Mutations in a minibinder against a Synechococcales cAMP phosphodiesterase

An asparagine stands out at the binding site on the target, a cAMP phosphodiesterase from Synechococcales, as a polar side chain on a helical face of isoleucine, leucine and alanine. The 63-residue minibinder lays the second of its three helices across this face. All structures and binding effects described here are predicted by computation and have not been measured.

Target sequence: MRQHGAAPLSQSVPTSRLSLQKAIRTGLLLAALPLNISTAFAQGAGGATSPATAVEIERMVSIASINMCILSKSKVPFMTAMQANMVPMVSYIKEVNGSKISGVKDGQALTSEEVANGLAMQLLPVVGVRCGKDLPQDYKKEVTKAEKLLKGQ

Starting binder sequence: MKKSEKEMIEMLKELKEQIDEDKNDDDVDDDDLRELGEEMFRFLFAAAKSGNNELLQKLVALF

The predicted pose of the binder on its target:
């Protein structure tokens, strides 16, 4: 009988090895998608950029809110789930829209922090409505905080 | 992308199952979970961009 089980488990197999297997599996799922998706994320500076419209922002926020609901059901910590959605949204707005949002700062380029803060204020109320009453406490705390800030404005 | 609605739902469920497994795995840290969450965002974004907005609404009802 091989001693395979004893060596990997007794060494607390490095996270990178386990992550590699899961990255390969996840990569196979994404490889079934059209090449256009990867090109869209990579092509942000391929031509003239234009400010993100309110519709584009609402679409991304809607997608992120669905993902937040899914991750919350898996008990992923709020900050981890928030970063998982914020990083790709901010990157997309930077690469595709030149960090510009219509109607914000007269269309001037925003910092990544300004973009992230604005997205969070739009995203968190939607998470509160969409994901329902069973949100974990760390999610509810942040949703409530965002809702209070919006009311005080 | 033209995939059957069933195939896209199954792919999403498999990705969620991987997240669930990793959440309970002591060898997986928050950076690994974040990376999987980013993959989930990219998958959902791609599904919405392919014109499957009705599918996206059905996915909300599943979770």
């Amino acid at each position: 009988m091989r001693q395979h089980g004893a060596a990997p488990l007794s060494q607390s197999v490095p996270t990178s090895r386990l992550s590699l297997q899961k990255a390969i599996r996840t990569g196979l799922l994404l490889a079934a998608l059209p090449l256009n998706i990867s090109t869209a994320f990579a092509q942000g500076a391929g031509g003239a950029t234009s400010p993100a419209t309110a519709v584009e922002i609402e679409r991304m926020v809607s997608i992120a809110s669905i993902n937040m609901c899914i991750l919350s059901k898996s008990k992923v910590p709020f900050m981890t789930a928030m970063q998982a959605n914020m990083v790709p949204m901010v990157s997309y707005i930077k690469e595709v829209n030149g960090s510009k949002i219509s109607g914000v700062k007269d269309g001037q380029a925003l910092t990544s922090e300004e973009v992230a803060n604005g997205l969070a204020m739009q995203l968190l109320p939607v998470v509160g409505v969409r994901c329902g009453k069973d949100l974990p406490q760390d999610y509810k705390k942040e949703v409530t905080k965002a809702e209070k800030l919006l009311k005080g404005q | 992308m033209k995939k059957s609605e069933k195939e896209m739902i199954e792919m999403l469920k498999e990705l969620k199952e991987q997240i669930d497994e990793d959440k309970n795995d002591d060898d997986v840290d928050d950076d690994d979970l974040r990376e999987l969450g980013e993959e989930m965002f990219r998958f959902l974004f791609a599904a919405a961009k392919s014109g499957n907005n009705e599918l996206l609404q059905k996915l909300v009802a599943l979770f």

Each mutant is made from and compared with the baseline, the best design so far, which is initially the starting binder.

In the presence of Ile19Glu and Lys23Leu, predicted binding is greatly diminished. In the first helix, Glu19 keeps isoleucine's contact with target Leu71 and adds Val76, while Leu23 keeps target Lys75 but loses Val76. Salt bridges from binder Asp22 and Asp25 to target Lys22 also disappear. A carboxylate against hydrophobic side chains is a likely cost, although the mutations are not separated.

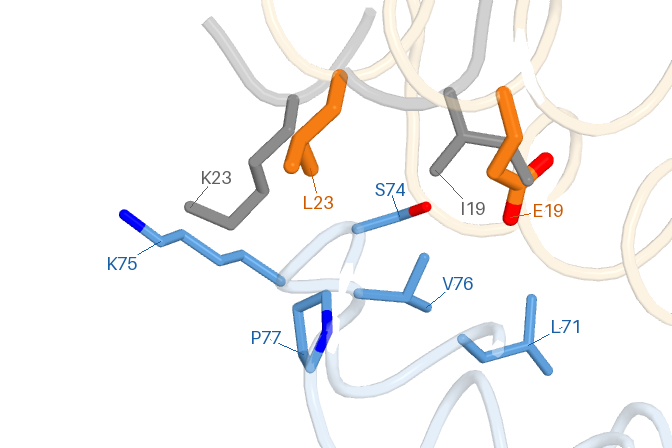
Ile19Glu and Lys23Leu near target Leu71, Lys75 and Val76, with old side chains in gray, new ones in orange and target residues in blue. The close-ups each come from a single predicted structure, whose polar contacts are dashed; the text counts only contacts that most of the models share.

The computed effect of Leu33Ala with Phe41Gly is strongly unfavorable. In the baseline's second helix, Leu33 only grazes target Thr80, but Phe41 nestles among target Ile63, Ala64, Pro88 and Met89. The mutant cannot be placed reliably on the target, plausibly because glycine empties this hydrophobic pocket and loosens the helix.

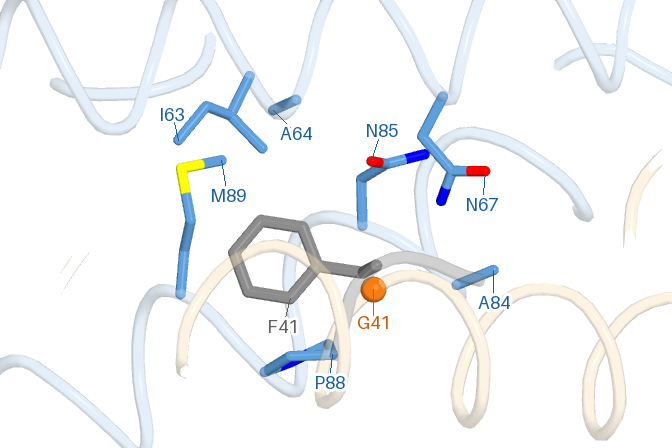
Phe41Gly amid target Ile63, Ala64, Pro88 and Met89.

With Glu14Tyr and Asp30Ser, modelled binding suffers. Both positions are peripheral: binder residue 14 trades a glancing contact with target Leu29 for one with Arg25, and residue 30 still skims target Thr80. The binder shifts and loses the salt bridge from its Asp22 to target Lys22, but the local contacts do not explain why.

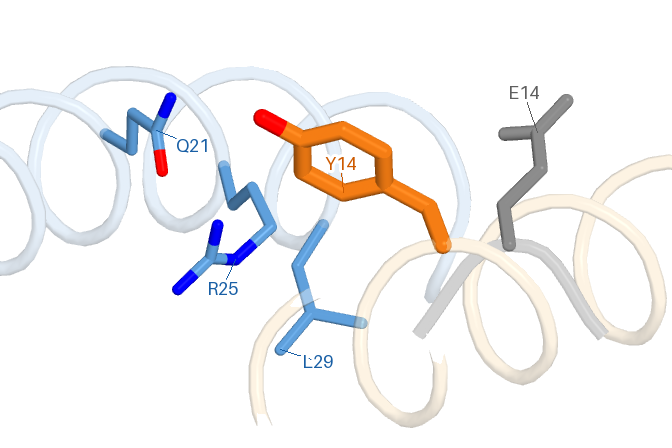
Glu14Tyr beside target Gln21, Arg25 and Leu29.

Modelling of Lys23Val with Arg34Ala places the mutant above the baseline. Val23 retains target Val76 and gives up Lys75, while Ala34 lies against target Gln83 and Ala84 as arginine did. Nearby, binder Asp31 gains a hydrogen bond to target Gln83, and binder Leu33 settles onto target Val76 and Thr80. Replacing two long, positive side chains may let this end of the binder seat more closely. Both mutations are carried forward.

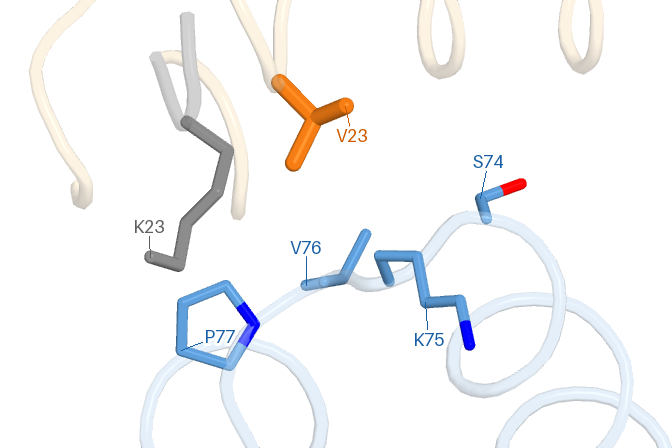
Lys23Val beside target Ser74, Lys75, Val76 and Pro77.

The mutant carrying Glu14Gly and Asp20Gln is expected to bind less tightly than the new baseline. Gln20 touches target Ser74 without the hydrogen bond that aspartate made, and binder Lys16 loses its own bond to that serine as the binder moves. Gly14 makes no lasting contact and may destabilize the first helix, so either mutation could contribute.

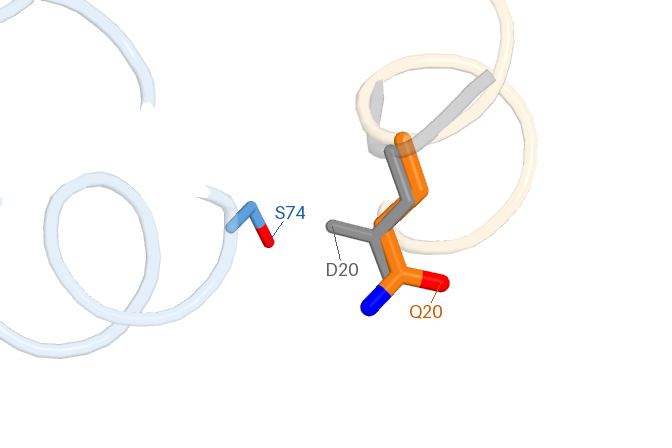
Asp20Gln at target Ser74, with the old binder superimposed on the new pose.

With Val23Leu and Asn53Gln present, binding appears much diminished in the prediction. Binder position 53, in the third helix, stays clear of the target in both forms. Leu23 reaches target Ser74 as well as Val76, but binder Ile19 leaves target Leu71, binder Leu33 leaves target Val76, and the hydrogen bond to target Gln83 breaks. Leucine may wedge this region apart, a reading consistent with the earlier Leu23 mutant.

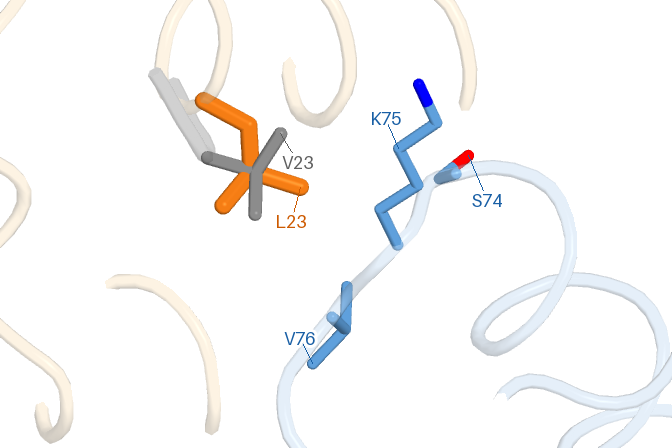
Val23Leu near target Ser74, Lys75 and Val76, with the old binder superimposed on the new pose.

For Ala48Leu with Val60Ile, the predicted effect is favorable. Leu48 keeps alanine's contact with target Ile63 and extends to Arg59, while Ile60 in the third helix stays on target Ile66. Binder Leu44 and Leu56 also close onto target Ile63, though binder Phe45 loses target Phe41. The larger aliphatic side chains probably bury this hydrophobic ridge more fully. Both join the baseline.

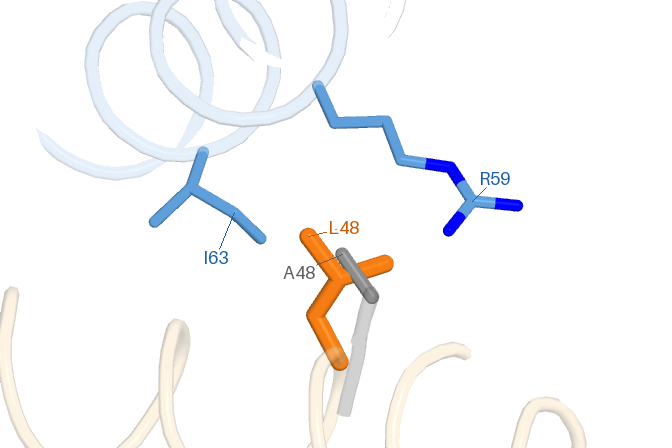
Ala48Leu beside target Arg59 and Ile63.

On introducing Asp30Ile and Leu44Ser, computed binding suffers severely. Binder Leu44 rests on target Ile63 and Asn67, whereas serine scarcely reaches Ile63. Ile30 makes firmer contact with target Thr80, but the binder shifts and its Asp31 and Ala34 lose their hold on target Gln83. Removing a central hydrophobic side chain seems the likelier cause.

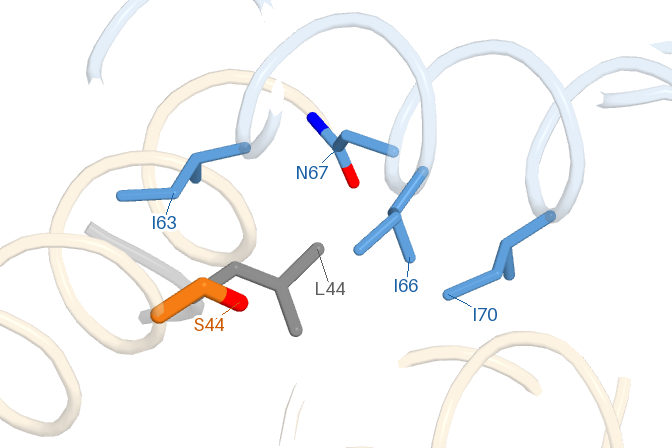
Leu44Ser facing target Ile63, Ile66, Asn67 and Ile70.

The prediction for Glu38Tyr with Phe63Val falls below the baseline. Glu38 lies along target Ala84, Val87 and Pro88, of which tyrosine keeps only Pro88. At the binder's C terminus, Val63 still meets target Ile70, but the backbone hydrogen bond to target Lys73 is gone. New contacts elsewhere, including binder Phe43 with target Ile37, apparently do not compensate.

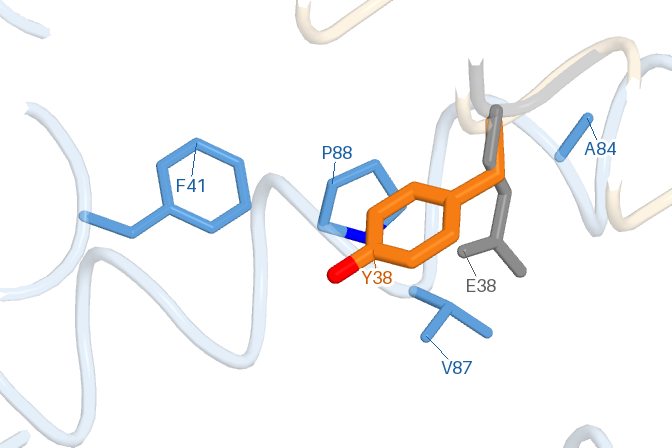
Glu38Tyr near target Phe41, Ala84, Val87 and Pro88.

A binder with Ile19Thr and Leu48Glu is predicted to hold the target less tightly than the baseline. Glu48 forms a salt bridge with target Arg59 and remains on Ile63. Thr19, however, only brushes target Leu71, and binder Leu33 comes away from target Val76 and Thr80 as the pose changes. The lost packing may outweigh the new charge pair.

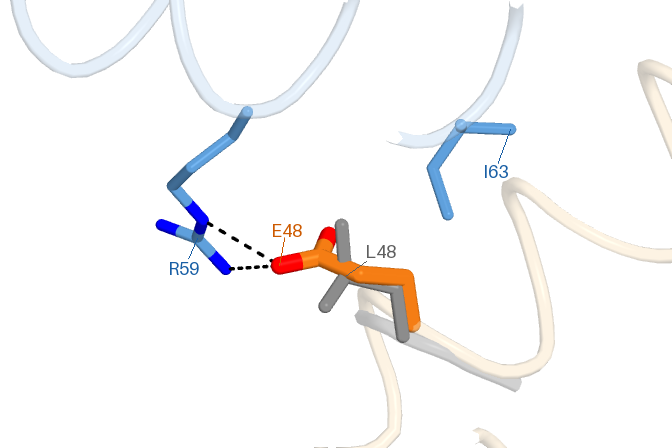
Leu48Glu beside target Arg59 and Ile63.

In the presence of Leu33Asp and Arg42Ile, modelled binding is sharply reduced. Aspartate gives up leucine's fit against target Val76 and Thr80, and binder Asp31 and Ala34 detach from target Gln83. Ile42 finds target Leu30 in the shifted complex, where arginine had no stable partner. Placing a charge at the nonpolar contact of binder position 33 is the more probable cause.

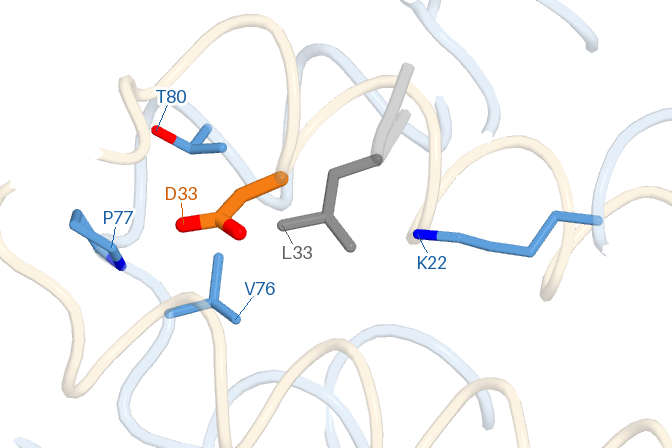
Leu33Asp near target Lys22, Val76, Pro77 and Thr80.

The expected effect of Asp31Ala with Glu39Arg is neutral, and neither is retained. The binder shifts, Ala31 cannot hydrogen-bond to target Gln83 as aspartate did, and Arg39 lacks glutamate's contact with target Leu30. Both interactions therefore seem dispensable, so the broken Gln83 bond is unlikely by itself to explain the earlier large losses.

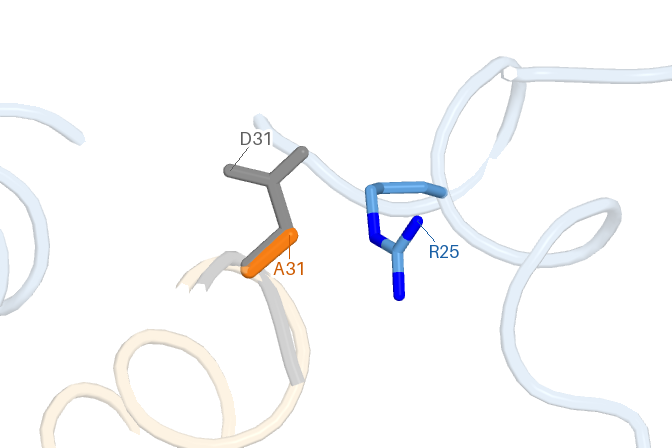
Asp31Ala near target Arg25, with the old binder superimposed on the new pose.

With Met40Pro and Phe43Tyr, predicted binding deteriorates greatly. In the baseline, Met40 lies against target Asn67 and Phe43 against target Leu33, but the mutant has no dependable bound arrangement. Proline lacks a backbone amide hydrogen and probably disrupts the middle of the second helix, obscuring any effect of the tyrosine hydroxyl.

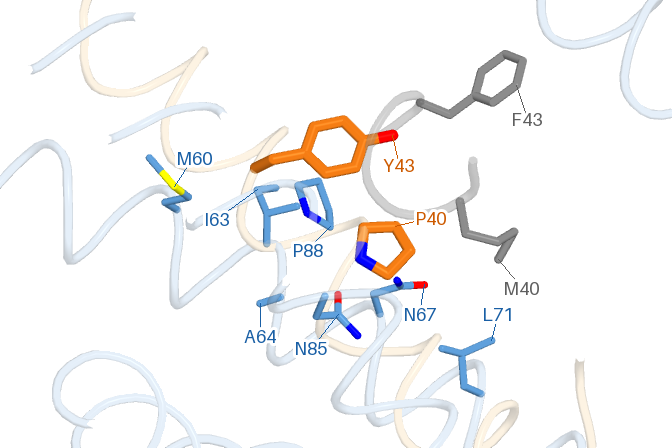
Met40Pro and Phe43Tyr, overlaid on the earlier pose, with target Ile63, Asn67 and Leu71.

Computation puts Leu15Trp with Met40Ser far below the baseline. Binder Leu15 contacts target Leu29, whereas the bulkier tryptophan finds no consistent partner. Ser40 exchanges methionine's packing against target Asn67 for a hydrogen bond, and the binder moves. That bond may be a poor substitute for nonpolar bulk, though tryptophan could also disturb the binder's fold.

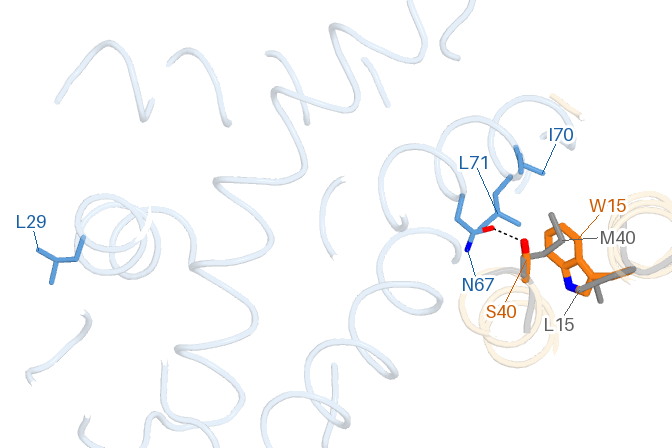
Leu15Trp and Met40Ser with target Leu29, Asn67, Ile70 and Leu71.

The mutant bearing Asp27Gly and Gly37Asp is expected to bind far less tightly than the baseline. Asp27 sits in a binder loop without lasting target contact, while Gly37 comes close enough for its backbone to hydrogen-bond with target Asn67. No convincing complex emerges for the mutant, suggesting that this close approach leaves no room for a charged side chain.

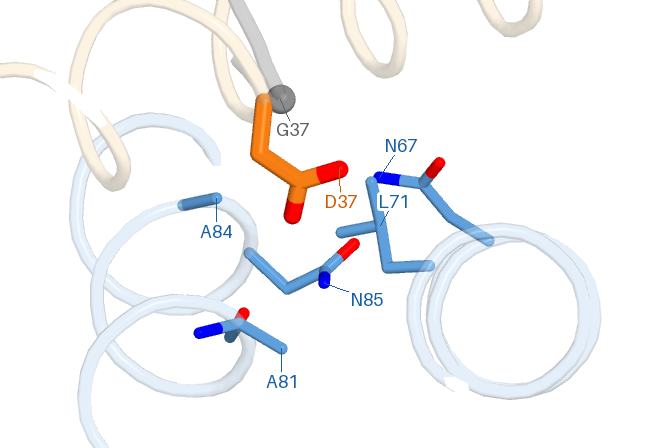
Gly37Asp, overlaid on the earlier pose, among target Asn67, Leu71, Ala81, Ala84 and Asn85.

When Phe41Tyr and Ile60Phe are present, computed binding is diminished. Tyr41 stays in the pocket of target Ile63, Ala64, Pro88 and Met89, but both it and binder Phe45 lose target Met60. Phe60 keeps target Ile66 and adds Cys69 and Arg130. The hydroxyl may suit the nonpolar pocket poorly, or the larger ring at binder position 60 may alter the fit.

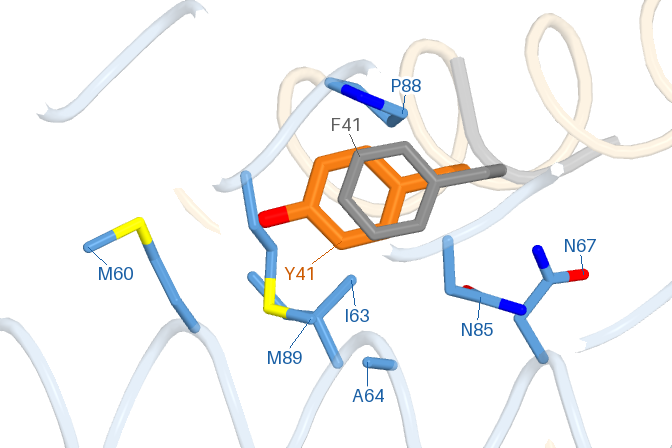
Phe41Tyr amid target Met60, Ile63, Ala64, Pro88 and Met89.

Leu12Phe with Asp30Asn has a favorable predicted effect. Leu12 in the first helix has no persistent target contact, but phenylalanine reaches target Ile70, and binder Met8 gains target Pro34. Asn30 skims target Thr80 just as aspartate did. Added coverage of Ile70 is the more visible explanation, although removing a charge from an acidic stretch of the binder may also help. Both mutations enter the baseline.

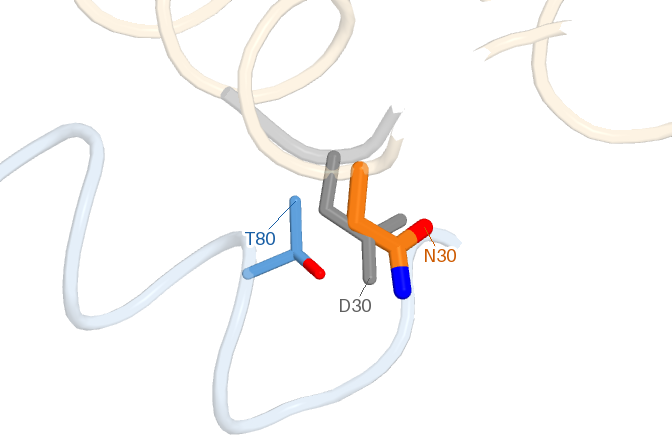
Asp30Asn beside target Thr80.

With Glu38Ser and Lys49Gln, modelled binding is essentially unaffected, and the baseline stands. Ser38 loses target Val87 but keeps Ala84 and Pro88, adding a hydrogen bond to the Ala84 backbone. Binder position 49 switches its hydrogen bond from target Tyr92 to Arg59. These exchanges may roughly cancel.

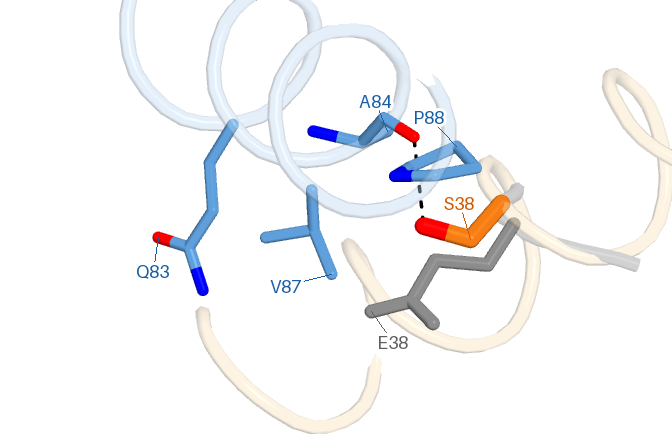
Glu38Ser near target Gln83, Ala84, Val87 and Pro88.

Modelling of Glu39Gln with Arg42Ile places the mutant level with the baseline, and neither mutation is kept. Gln39 rests on target Leu30 as glutamate did, while Ile42 loses arginine's faint contacts with target Ile37 and Phe41. The tolerance of Ile42 here supports Leu33Asp as the source of the loss in their earlier pairing.

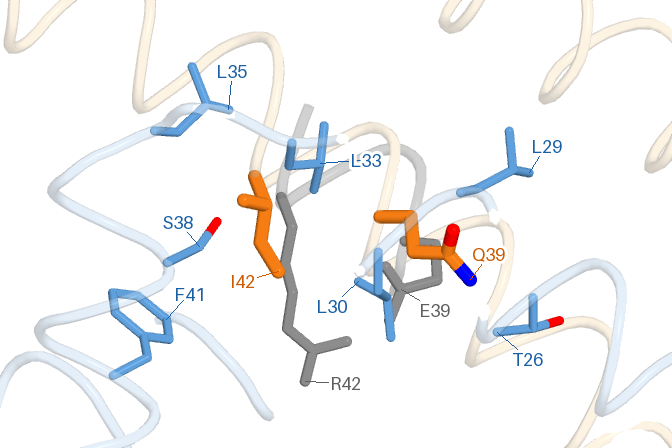
Glu39Gln and Arg42Ile near target Thr26, Leu30, Leu35 and Phe41.

The best design overall carries Leu12Phe, Lys23Val, Asp30Asn, Arg34Ala, Ala48Leu and Val60Ile. It is predicted to bind far better than the starting binder, and its interface is modelled with confidence.

Final binder sequence: MKKSEKEMIEMFKELKEQIDEDVNDDDVDNDDLAELGEEMFRFLFAALKSGNNELLQKLIALF

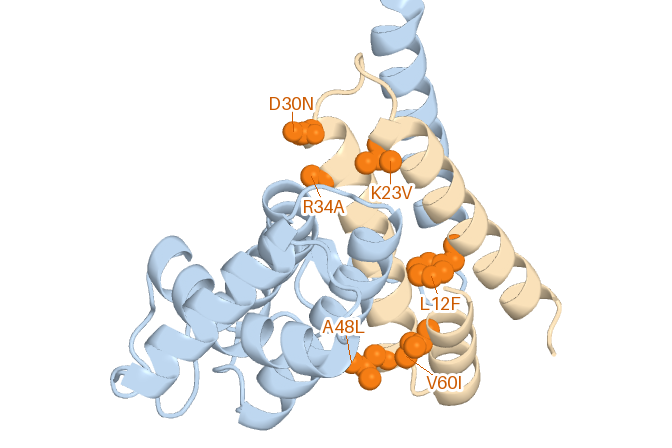
The final complex, with the target in pale blue, the binder in pale orange and side chains that differ from the start as orange spheres.

The predictions favor an unbroken second helix laid closely over target Asn67 and its hydrophobic neighbors, although the paired mutations make each residue's role an inference. At the center they favor binder Gly37 for backbone approach, Met40 and Leu44 for nonpolar bulk, and Phe41 for the pocket by target Pro88 and Met89. Around this core, the preferred binder has Leu48 on target Ile63, Ile60 on target Ile66, and Phe12 and Phe63 on target Ile70. Toward target Val76 and Ala84, it has compact Val23 and Ala34 beside hydrophobic Ile19 and Leu33, while its Lys16 and Asp20 hydrogen-bond to target Ser74.

Binder positions 31, 39, 42 and 49 tolerate the substitutions tried, and position 38 accepts serine. The predictions argue against proline or an added glycine within the binder's helices, acidic residues at positions 19, 33 and 37, leucine at 23, and giving up hydrophobic packing for an isolated hydrogen bond or salt bridge.